# Fitting a nanobody to the helices of ChaB

A tryptophan sat beside a tyrosine on one helix of the target, the ChaB protein from Actinomycetes, offering a broad aromatic surface among charged neighbors. A nanobody facing this surface was altered in steps, each applied to the working design, meaning the best so far. All structures and binding effects here were predicted by a model, not observed in experiments.

Target sequence: MAKTKPDPWASAYTVTSLKDAHEALTHLMPSPDAPPDVWREFYLRSADVYARVAEVDRGHHHEALYWAKRERAKAEGVESDER

Starting nanobody: QVQLQESGGGLVQPGGSLRLSCAASGFTLEDLDMSWVRQAPGEGREWVSDINVEDDFIYYADSVKGRFTIARDNVKNTLYLLMDSLKSDDTAVYYCARFANGKSSVKGRPYWGQGTQVTVSS

Co-folded model of the target and the binder:
Amino acid sequence: MAKTKPDPWASAYTVTSLKDAHEALTHLMPSPDAPPDVWREFYLRSADVYARVAEVDRGHHHEALYWAKRERAKAEGVESDER
Amino acid sequence: QVQLQESGGGLVQPGGSLRLSCAASGFTLEDLDMSWVRQAPGEGREWVSDINVEDDFIYYADSVKGRFTIARDNVKNTLYLLMDSLKSDDTAVYYCARFANGKSSVKGRPYWGQGTQVTVSS
């Protein structure tokens, strides 16, 4: 049985506002020189956080959707190094 | 090589204005997502403003809406942040950043500038 580790993303998945999402994700952001796979995972998970926030923070619905789409596009930018 | 150089910061009185510049070299910023991010001493980073590749959606943090304006000048290859009605809470180092996306000609990790200090005090 693999041991249970704290998920550092757990609190990010519970935030209820766009502002709190930005703050949580800033703390989870990899170092600038982290490997591409680390950045790709960060972008994809960040997109999921913003997509959820879009549905609970209705006053920022469109902004949160914008950020979700933007983060997914960045993940594609990392993956597009291949020919 | 790839470089972002911020400038235009300084000491300003409350109510004052500044224009920050972020000159890009080694790449064109035209087809990239660009952001201004600030960090005050002892605090985390705050996304201040963001502009997507199409310039058709612009994000501002609630704390700066109505006072700050982001603009991209593709001819000069420069991103701007126009700051009006500055408050002491705006004191921070301001960084510009670029982000590749699935449509950009540039790929890979984000790049950040070195930052420019903005200090608002009487």

Substitutions fell in the binder's three binding loops, CDR1 to CDR3. Residues of ChaB are always marked as the target's.

## Step 1: Phe99 to Glu

Predicted binding strength fell below that of the starting design when Phe99 became Glu. This CDR3 ring had rested against target Lys74. Glutamate could in principle pair with lysine, but no reliable pose emerged, suggesting that the nonpolar surface mattered more. Phe99 stayed.

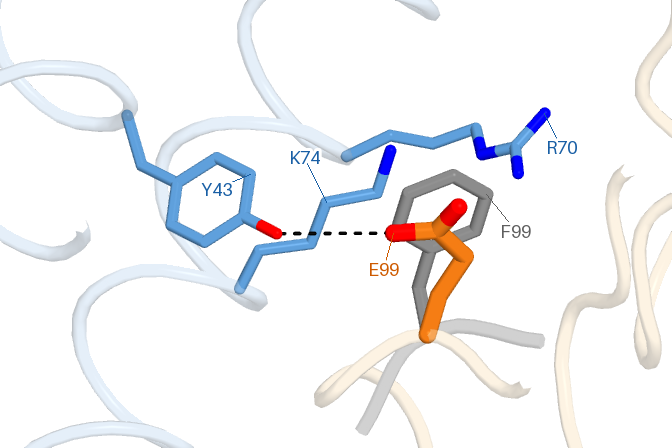
Phe99 to Glu, with the old side chain gray, the new one orange, and target Tyr43, Arg70 and Lys74 blue. Throughout, dashed lines are the polar contacts of just the one model drawn; the discussion ignores those that don't recur across predictions.

## Step 2: Asp33 to Glu

Judged against the working design, the Asp33 to Glu variant had neither a firmer nor a looser predicted hold. In CDR1, aspartate had formed a salt bridge with target Arg70, and the longer glutamate also reached target Lys74. Binder Tyr59 lost its hydrogen bond to target His22, perhaps offsetting the gain. The substitution was not adopted.

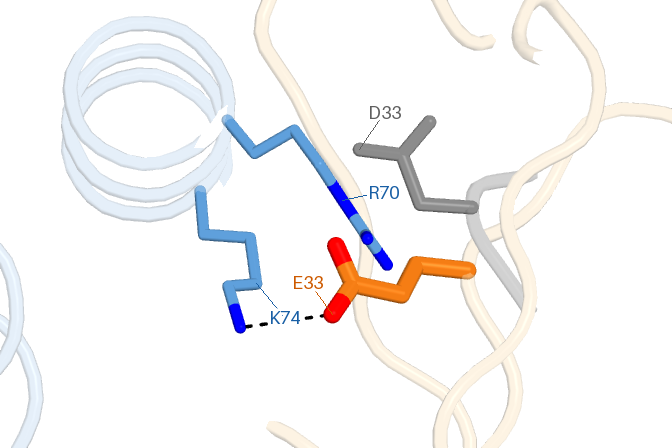
Asp33 to Glu beside target Arg70 and Lys74.

## Step 3: Tyr59 to Leu

With Tyr59 changed to Leu, modelled binding deteriorated. The CDR2 tyrosine had hydrogen-bonded to target His22 and lain against target Tyr66 and Trp67. Leucine has neither ring nor hydroxyl, which may explain why the variant could not be placed with confidence. Tyrosine remained.

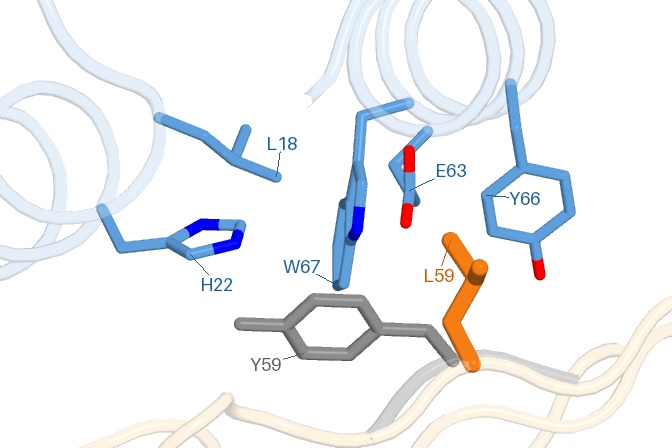
Tyr59 to Leu, overlaid on the earlier pose, near target His22, Tyr66 and Trp67.

## Step 4: Asp50 to Lys and Lys107 to Arg

Once Asp50 became Lys and Lys107 became Arg, the nanobody was predicted to bind better. Asp50 in CDR2 had engaged target Tyr66, Trp67 and Arg70; in a shifted pose, the long lysine instead hydrogen-bonded to target Tyr50. In CDR3, position 107 moved from target Gly77 to target Asp81, whose charge suits arginine. Neither substitution could be credited alone, and both entered the working design.

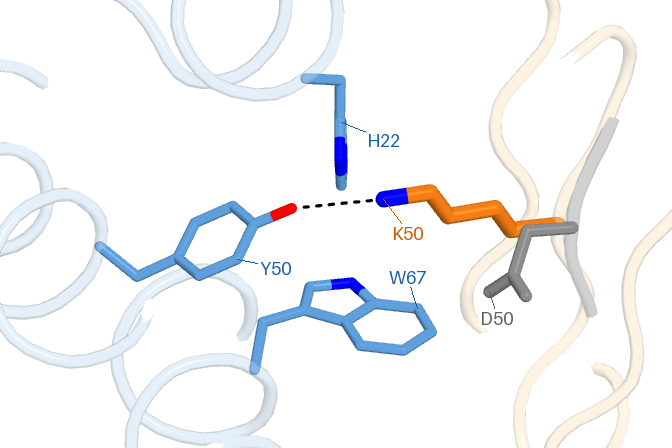
Asp50 to Lys, with the old binder overlaid on the new pose, near target His22, Tyr50 and Trp67.

## Step 5: Lys50 to Met and Asn52 to Trp

In the model, Lys50 to Met with Asn52 to Trp appeared to leave a poorer binder. Methionine, lacking lysine's amino group, gave up the hydrogen bond to target Tyr50 and touched target Met29. Nearby in CDR2, position 52 kept target Trp67 but exchanged target Tyr66 for Thr26. The pose shifted too, obscuring the cause, and the pair was dropped.

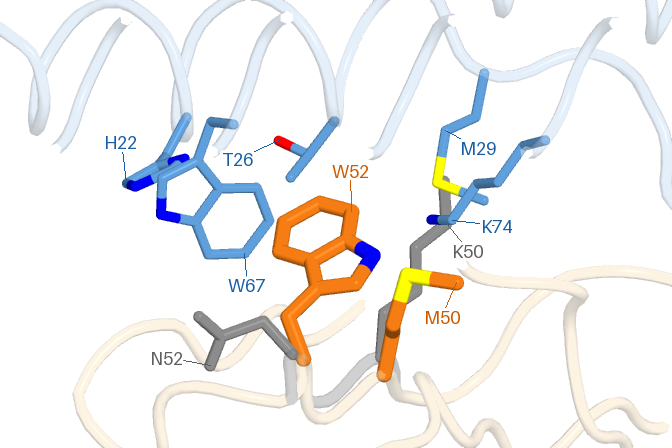
Lys50 to Met and Asn52 to Trp, with the old binder overlaid on the new pose, near target Thr26, Met29 and Trp67.

## Step 6: Asp33 to Glu and Phe57 to Tyr

Computed binding strength seemed higher with Asp33 to Glu and Phe57 to Tyr. Glu33 kept a salt bridge to target Lys74 and met target Trp67, although it left target Tyr66 and Arg70 and approached the like-charged target Glu71. Tyr57 in CDR2 preserved the ring's contacts with target Glu63, Tyr66 and Trp67. Binder Lys50 gained packing against target Trp67, and binder Glu54 a hydrogen bond to target Tyr66, so the benefit may have been indirect. Both substitutions were kept.

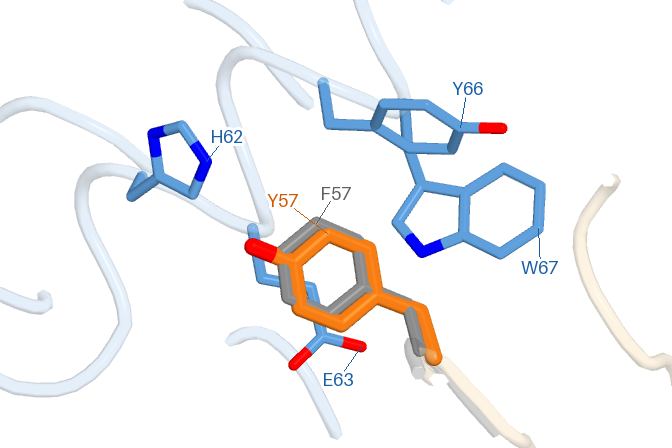
Phe57 to Tyr beside target His62, Glu63, Tyr66 and Trp67.

## Step 7: Tyr59 to His and Gly108 to Lys

Against the new working design, Tyr59 to His with Gly108 to Lys loosened the predicted hold. Histidine still met target His22 but lost tyrosine's hydrogen bond to target Glu23. Lys108 in CDR3 retained a backbone hydrogen bond to target Tyr43 while bringing positive charge against target Arg40. Either could have been costly, and neither was retained.

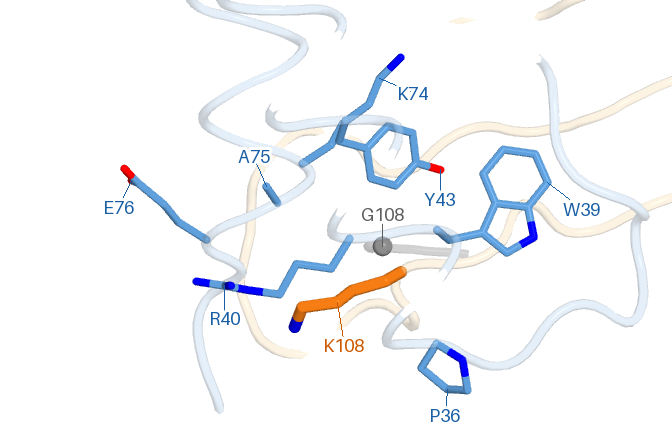
Gly108 to Lys near target Trp39, Arg40 and Tyr43.

## Step 8: Glu33 to Ala

Modelled binding deteriorated sharply when Glu33 became Ala, and no dependable pose was found. A methyl group cannot form the salt bridge to target Lys74 and probably could not reach target Trp67. Glu33 stayed.

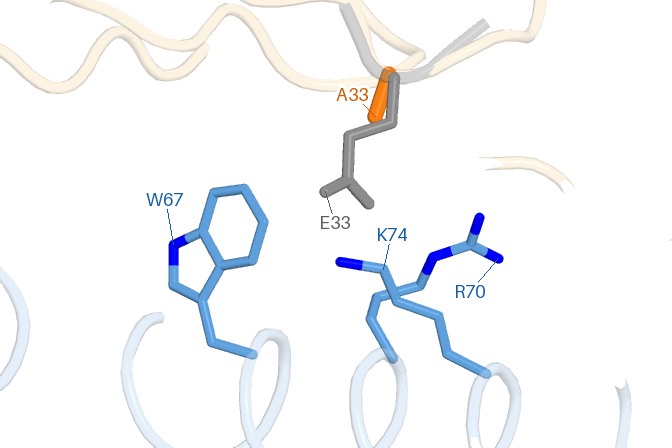
Glu33 to Ala, overlaid on the earlier pose, near target Trp67, Arg70 and Lys74.

## Step 9: Asn52 to Val and Pro110 to Leu

With Asn52 changed to Val and Pro110 to Leu, the nanobody was expected to bind far worse. Position 52 left target Tyr66 and Trp67 for Arg70, while position 110 in CDR3 stayed against target Trp39. The pose shifted, and framework Trp47 lost contacts with target Thr26 and Phe42, suggesting disruption well beyond the altered sites. Both substitutions were discarded.

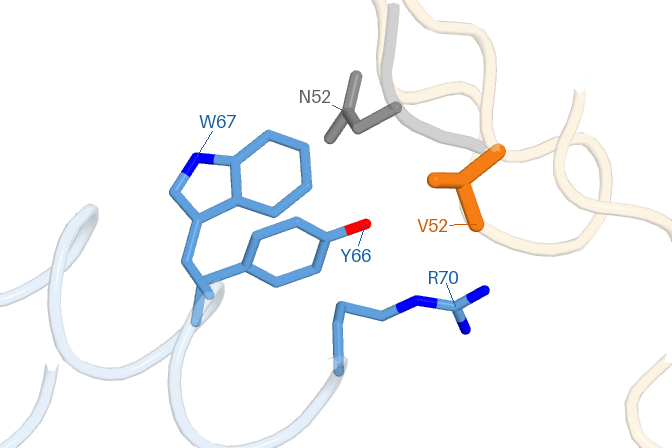
Asn52 to Val beside target Tyr66, Trp67 and Arg70.

## Step 10: Tyr59 to Asp and Ala100 to Tyr

In the model, Tyr59 to Asp with Ala100 to Tyr left a much poorer binder. Aspartate lost the contacts with target His22 and Glu23 and sat near target Glu63, which probably repelled it. Tyr100 in CDR3 reached target Arg70, Ala73, Lys74 and Gly77, where alanine had lacked a steady partner. These additions did not rescue the pair, which was set aside.

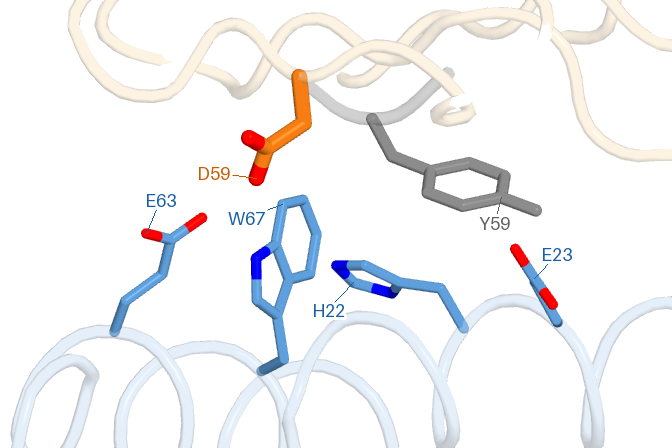
Tyr59 to Asp near target His22, Glu23, Glu63 and Trp67.

## Step 11: Glu33 to Asp and Tyr57 to Ser

Predicted binding strength was far lower for Glu33 to Asp with Tyr57 to Ser. The pair shortened the acid facing target Lys74 and removed the ring covering target Glu63, Tyr66 and Trp67. Either loss might have explained the absence of a convincing pose. The working design stood.

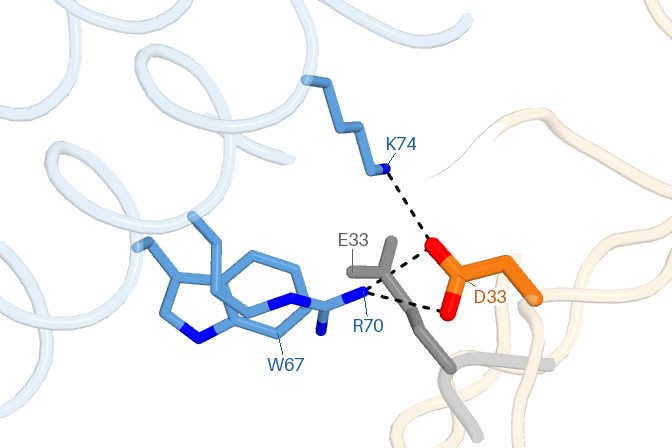
Glu33 to Asp near target Trp67, Arg70 and Lys74.

## Step 12: Asn52 to Trp

Judged against the working design, Asn52 to Trp alone gave a firmer predicted hold. Asparagine had touched target Tyr66 and Trp67; the broad indole lay across target Arg70, Ala73 and Lys74, plausibly covering their nonpolar portions. Binder Asp55 replaced Glu54 in hydrogen-bonding to target Tyr66, while binder Lys50 lost its bond to target Tyr50. Trp52 was carried forward. In step 5 it had lain elsewhere, with different residues at binder positions 33, 50 and 57, so that pairing had been a poor guide to its value.

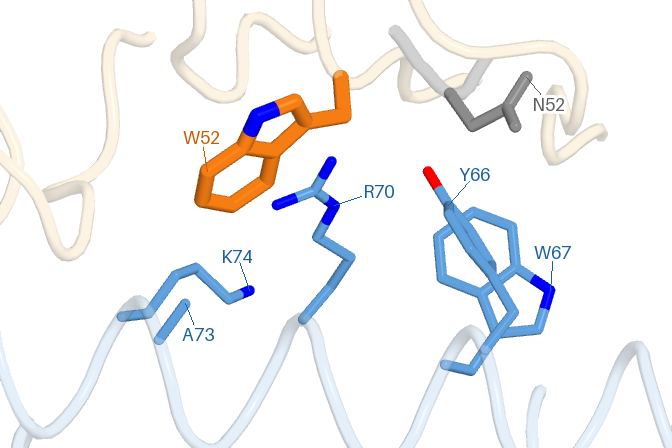
Asn52 to Trp among target Tyr66, Trp67, Arg70, Ala73 and Lys74.

## Step 13: Glu33 to Asp

With Glu33 shortened to Asp, computed binding deteriorated greatly. Glutamate had both leaned on target Lys74 and paired with its charge, whereas aspartate yielded no trustworthy pose. The two had performed alike in step 2, so the extra reach apparently mattered in the remodelled interface. Glu33 remained.

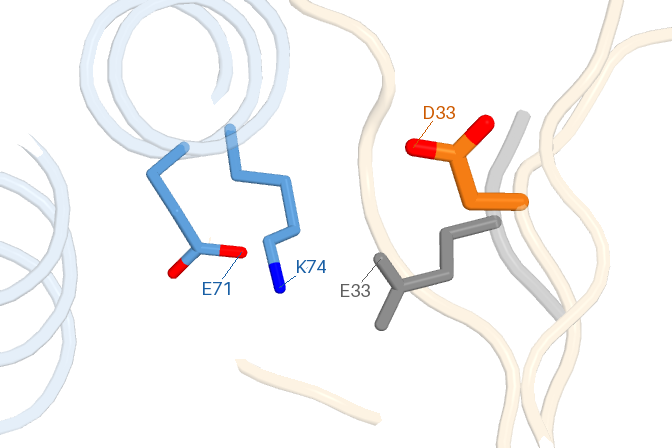
Glu33 to Asp, overlaid on the earlier pose, near target Glu71 and Lys74.

## Step 14: Tyr59 to Phe

When Tyr59 became Phe, the nanobody was predicted to bind worse. Both rings rested on target His22 and Trp67, so the contacts did not explain the value of the hydroxyl. Tyrosine was kept.

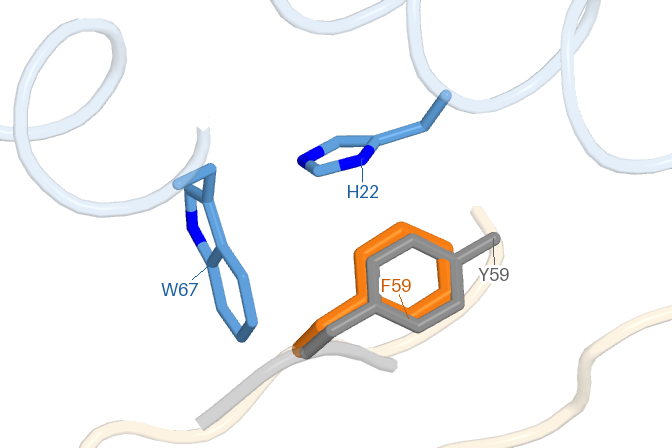
Tyr59 to Phe beside target His22 and Trp67.

## Step 15: Tyr59 to Phe and Ser104 to Gly

In the model, Tyr59 to Phe with Ser104 to Gly appeared to weaken binding. The ring kept its partners, but position 104 in CDR3 lost a glancing contact with target Gly77, and binder Trp52 parted from target Ala73. Since Phe59 alone had been unfavorable, glycine's role was unclear. Neither was adopted.

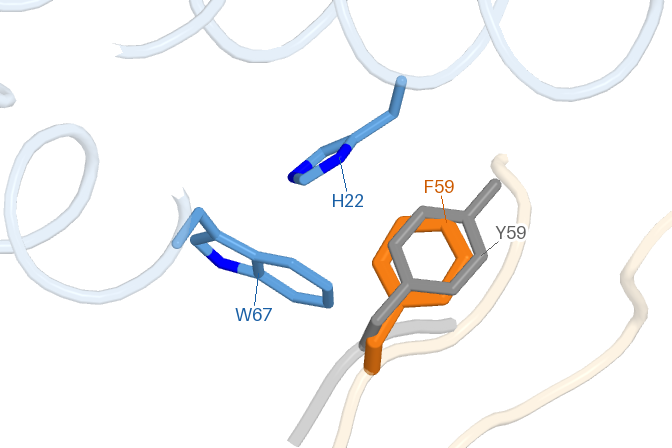
Tyr59 to Phe with target His22 and Trp67.

## Step 16: Tyr59 to Ile and Gly102 to Tyr

Predicted binding strength was far lower with Tyr59 to Ile and Gly102 to Tyr, and the pose was uncertain. Isoleucine removed the ring facing target His22 and Trp67. Gly102 in CDR3 had hydrogen-bonded backbone to backbone with target Ala73, a close approach that tyrosine might have obstructed. The pair was dropped.

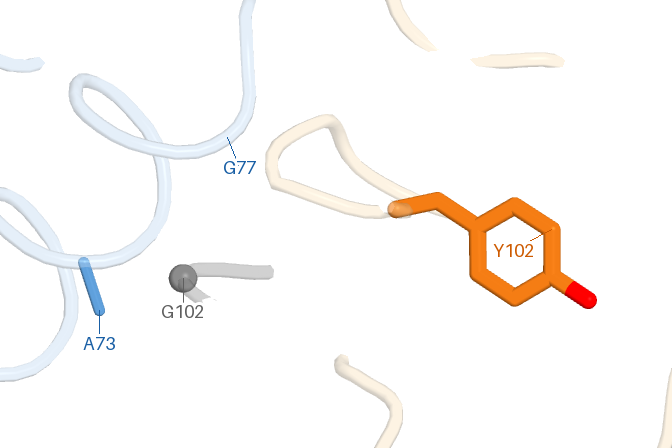
Gly102 to Tyr, overlaid on the earlier pose, near target Ala73 and Gly77.

## Step 17: Asp31 to Val

Compared with the working design, Asp31 to Val left the predicted hold about level. The CDR1 aspartate had only grazed target Arg70, and valine found no steady partner, consistent with a peripheral position. Binder Glu54 took over from Asp55 in pairing with target Arg70. Asp31 stayed.

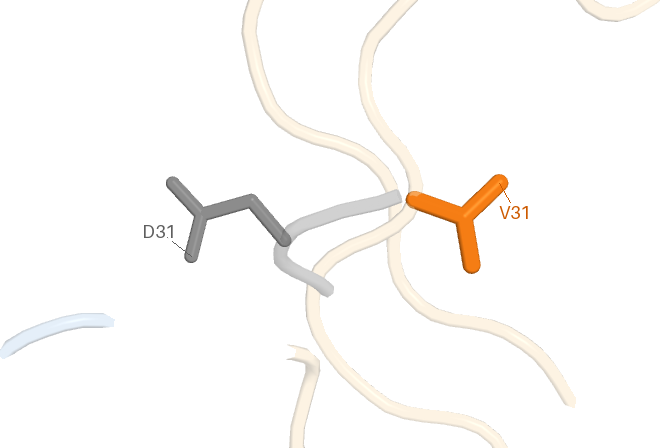
Asp31 to Val, with the old binder overlaid on the new pose and no target residue close enough to draw.

## Step 18: Tyr57 to Ile and Asn101 to Gln

Modelled binding deteriorated with Tyr57 to Ile and Asn101 to Gln. Isoleucine retained target Tyr66 but lost target Glu63 and Trp67, perhaps because it spans less than a flat ring. In CDR3, Gln101 settled against target Ala73, which asparagine had only brushed, while binder Trp52 lost that contact. Neither substitution was kept.

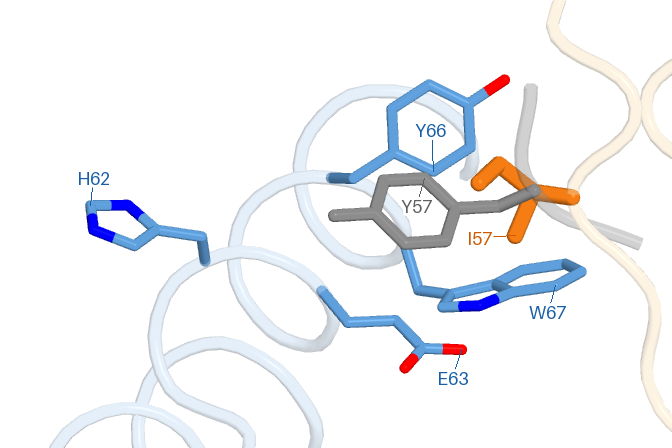
Tyr57 to Ile beside target His62, Glu63, Tyr66 and Trp67.

## The resulting design

The best design came from step 12 and was predicted to bind far better than the start, with moderate confidence in its interface. It carried Asp33 to Glu, Asp50 to Lys, Asn52 to Trp, Phe57 to Tyr and Lys107 to Arg.

Final sequence: QVQLQESGGGLVQPGGSLRLSCAASGFTLEDLEMSWVRQAPGEGREWVSKIWVEDDYIYYADSVKGRFTIARDNVKNTLYLLMDSLKSDDTAVYYCARFANGKSSVRGRPYWGQGTQVTVSS

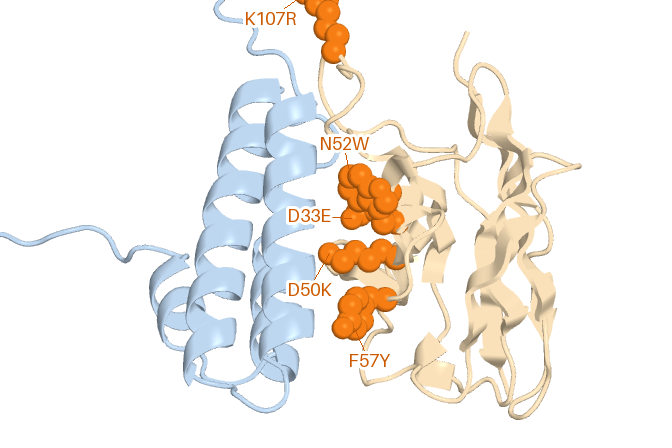
The final complex, with the target pale blue, the binder pale orange and the substituted side chains as orange spheres.

## What ChaB asked of a binder

The predictions favored aromatic side chains along the target's helices: Trp52 over target Arg70, Ala73 and Lys74, Tyr57 over target Tyr66 and Trp67, Tyr59 against target His22 and Trp67, and Phe99 against target Trp39, Tyr43 and Lys74. Framework Trp47 and Trp112 extended this surface but were never varied.

Among charged residues, the predictions favored a long acid at position 33 to reach target Lys74. Lys50, against target Trp67, and Arg107, bridged to target Asp81, were supported only as a pair.

The computed results argued against shortening Glu33 in the final setting, putting an acid at position 99, or replacing Tyr59, even with phenylalanine. Losing the ring at position 57 and adding bulk at Gly102 also looked risky, although both were tested only alongside other substitutions.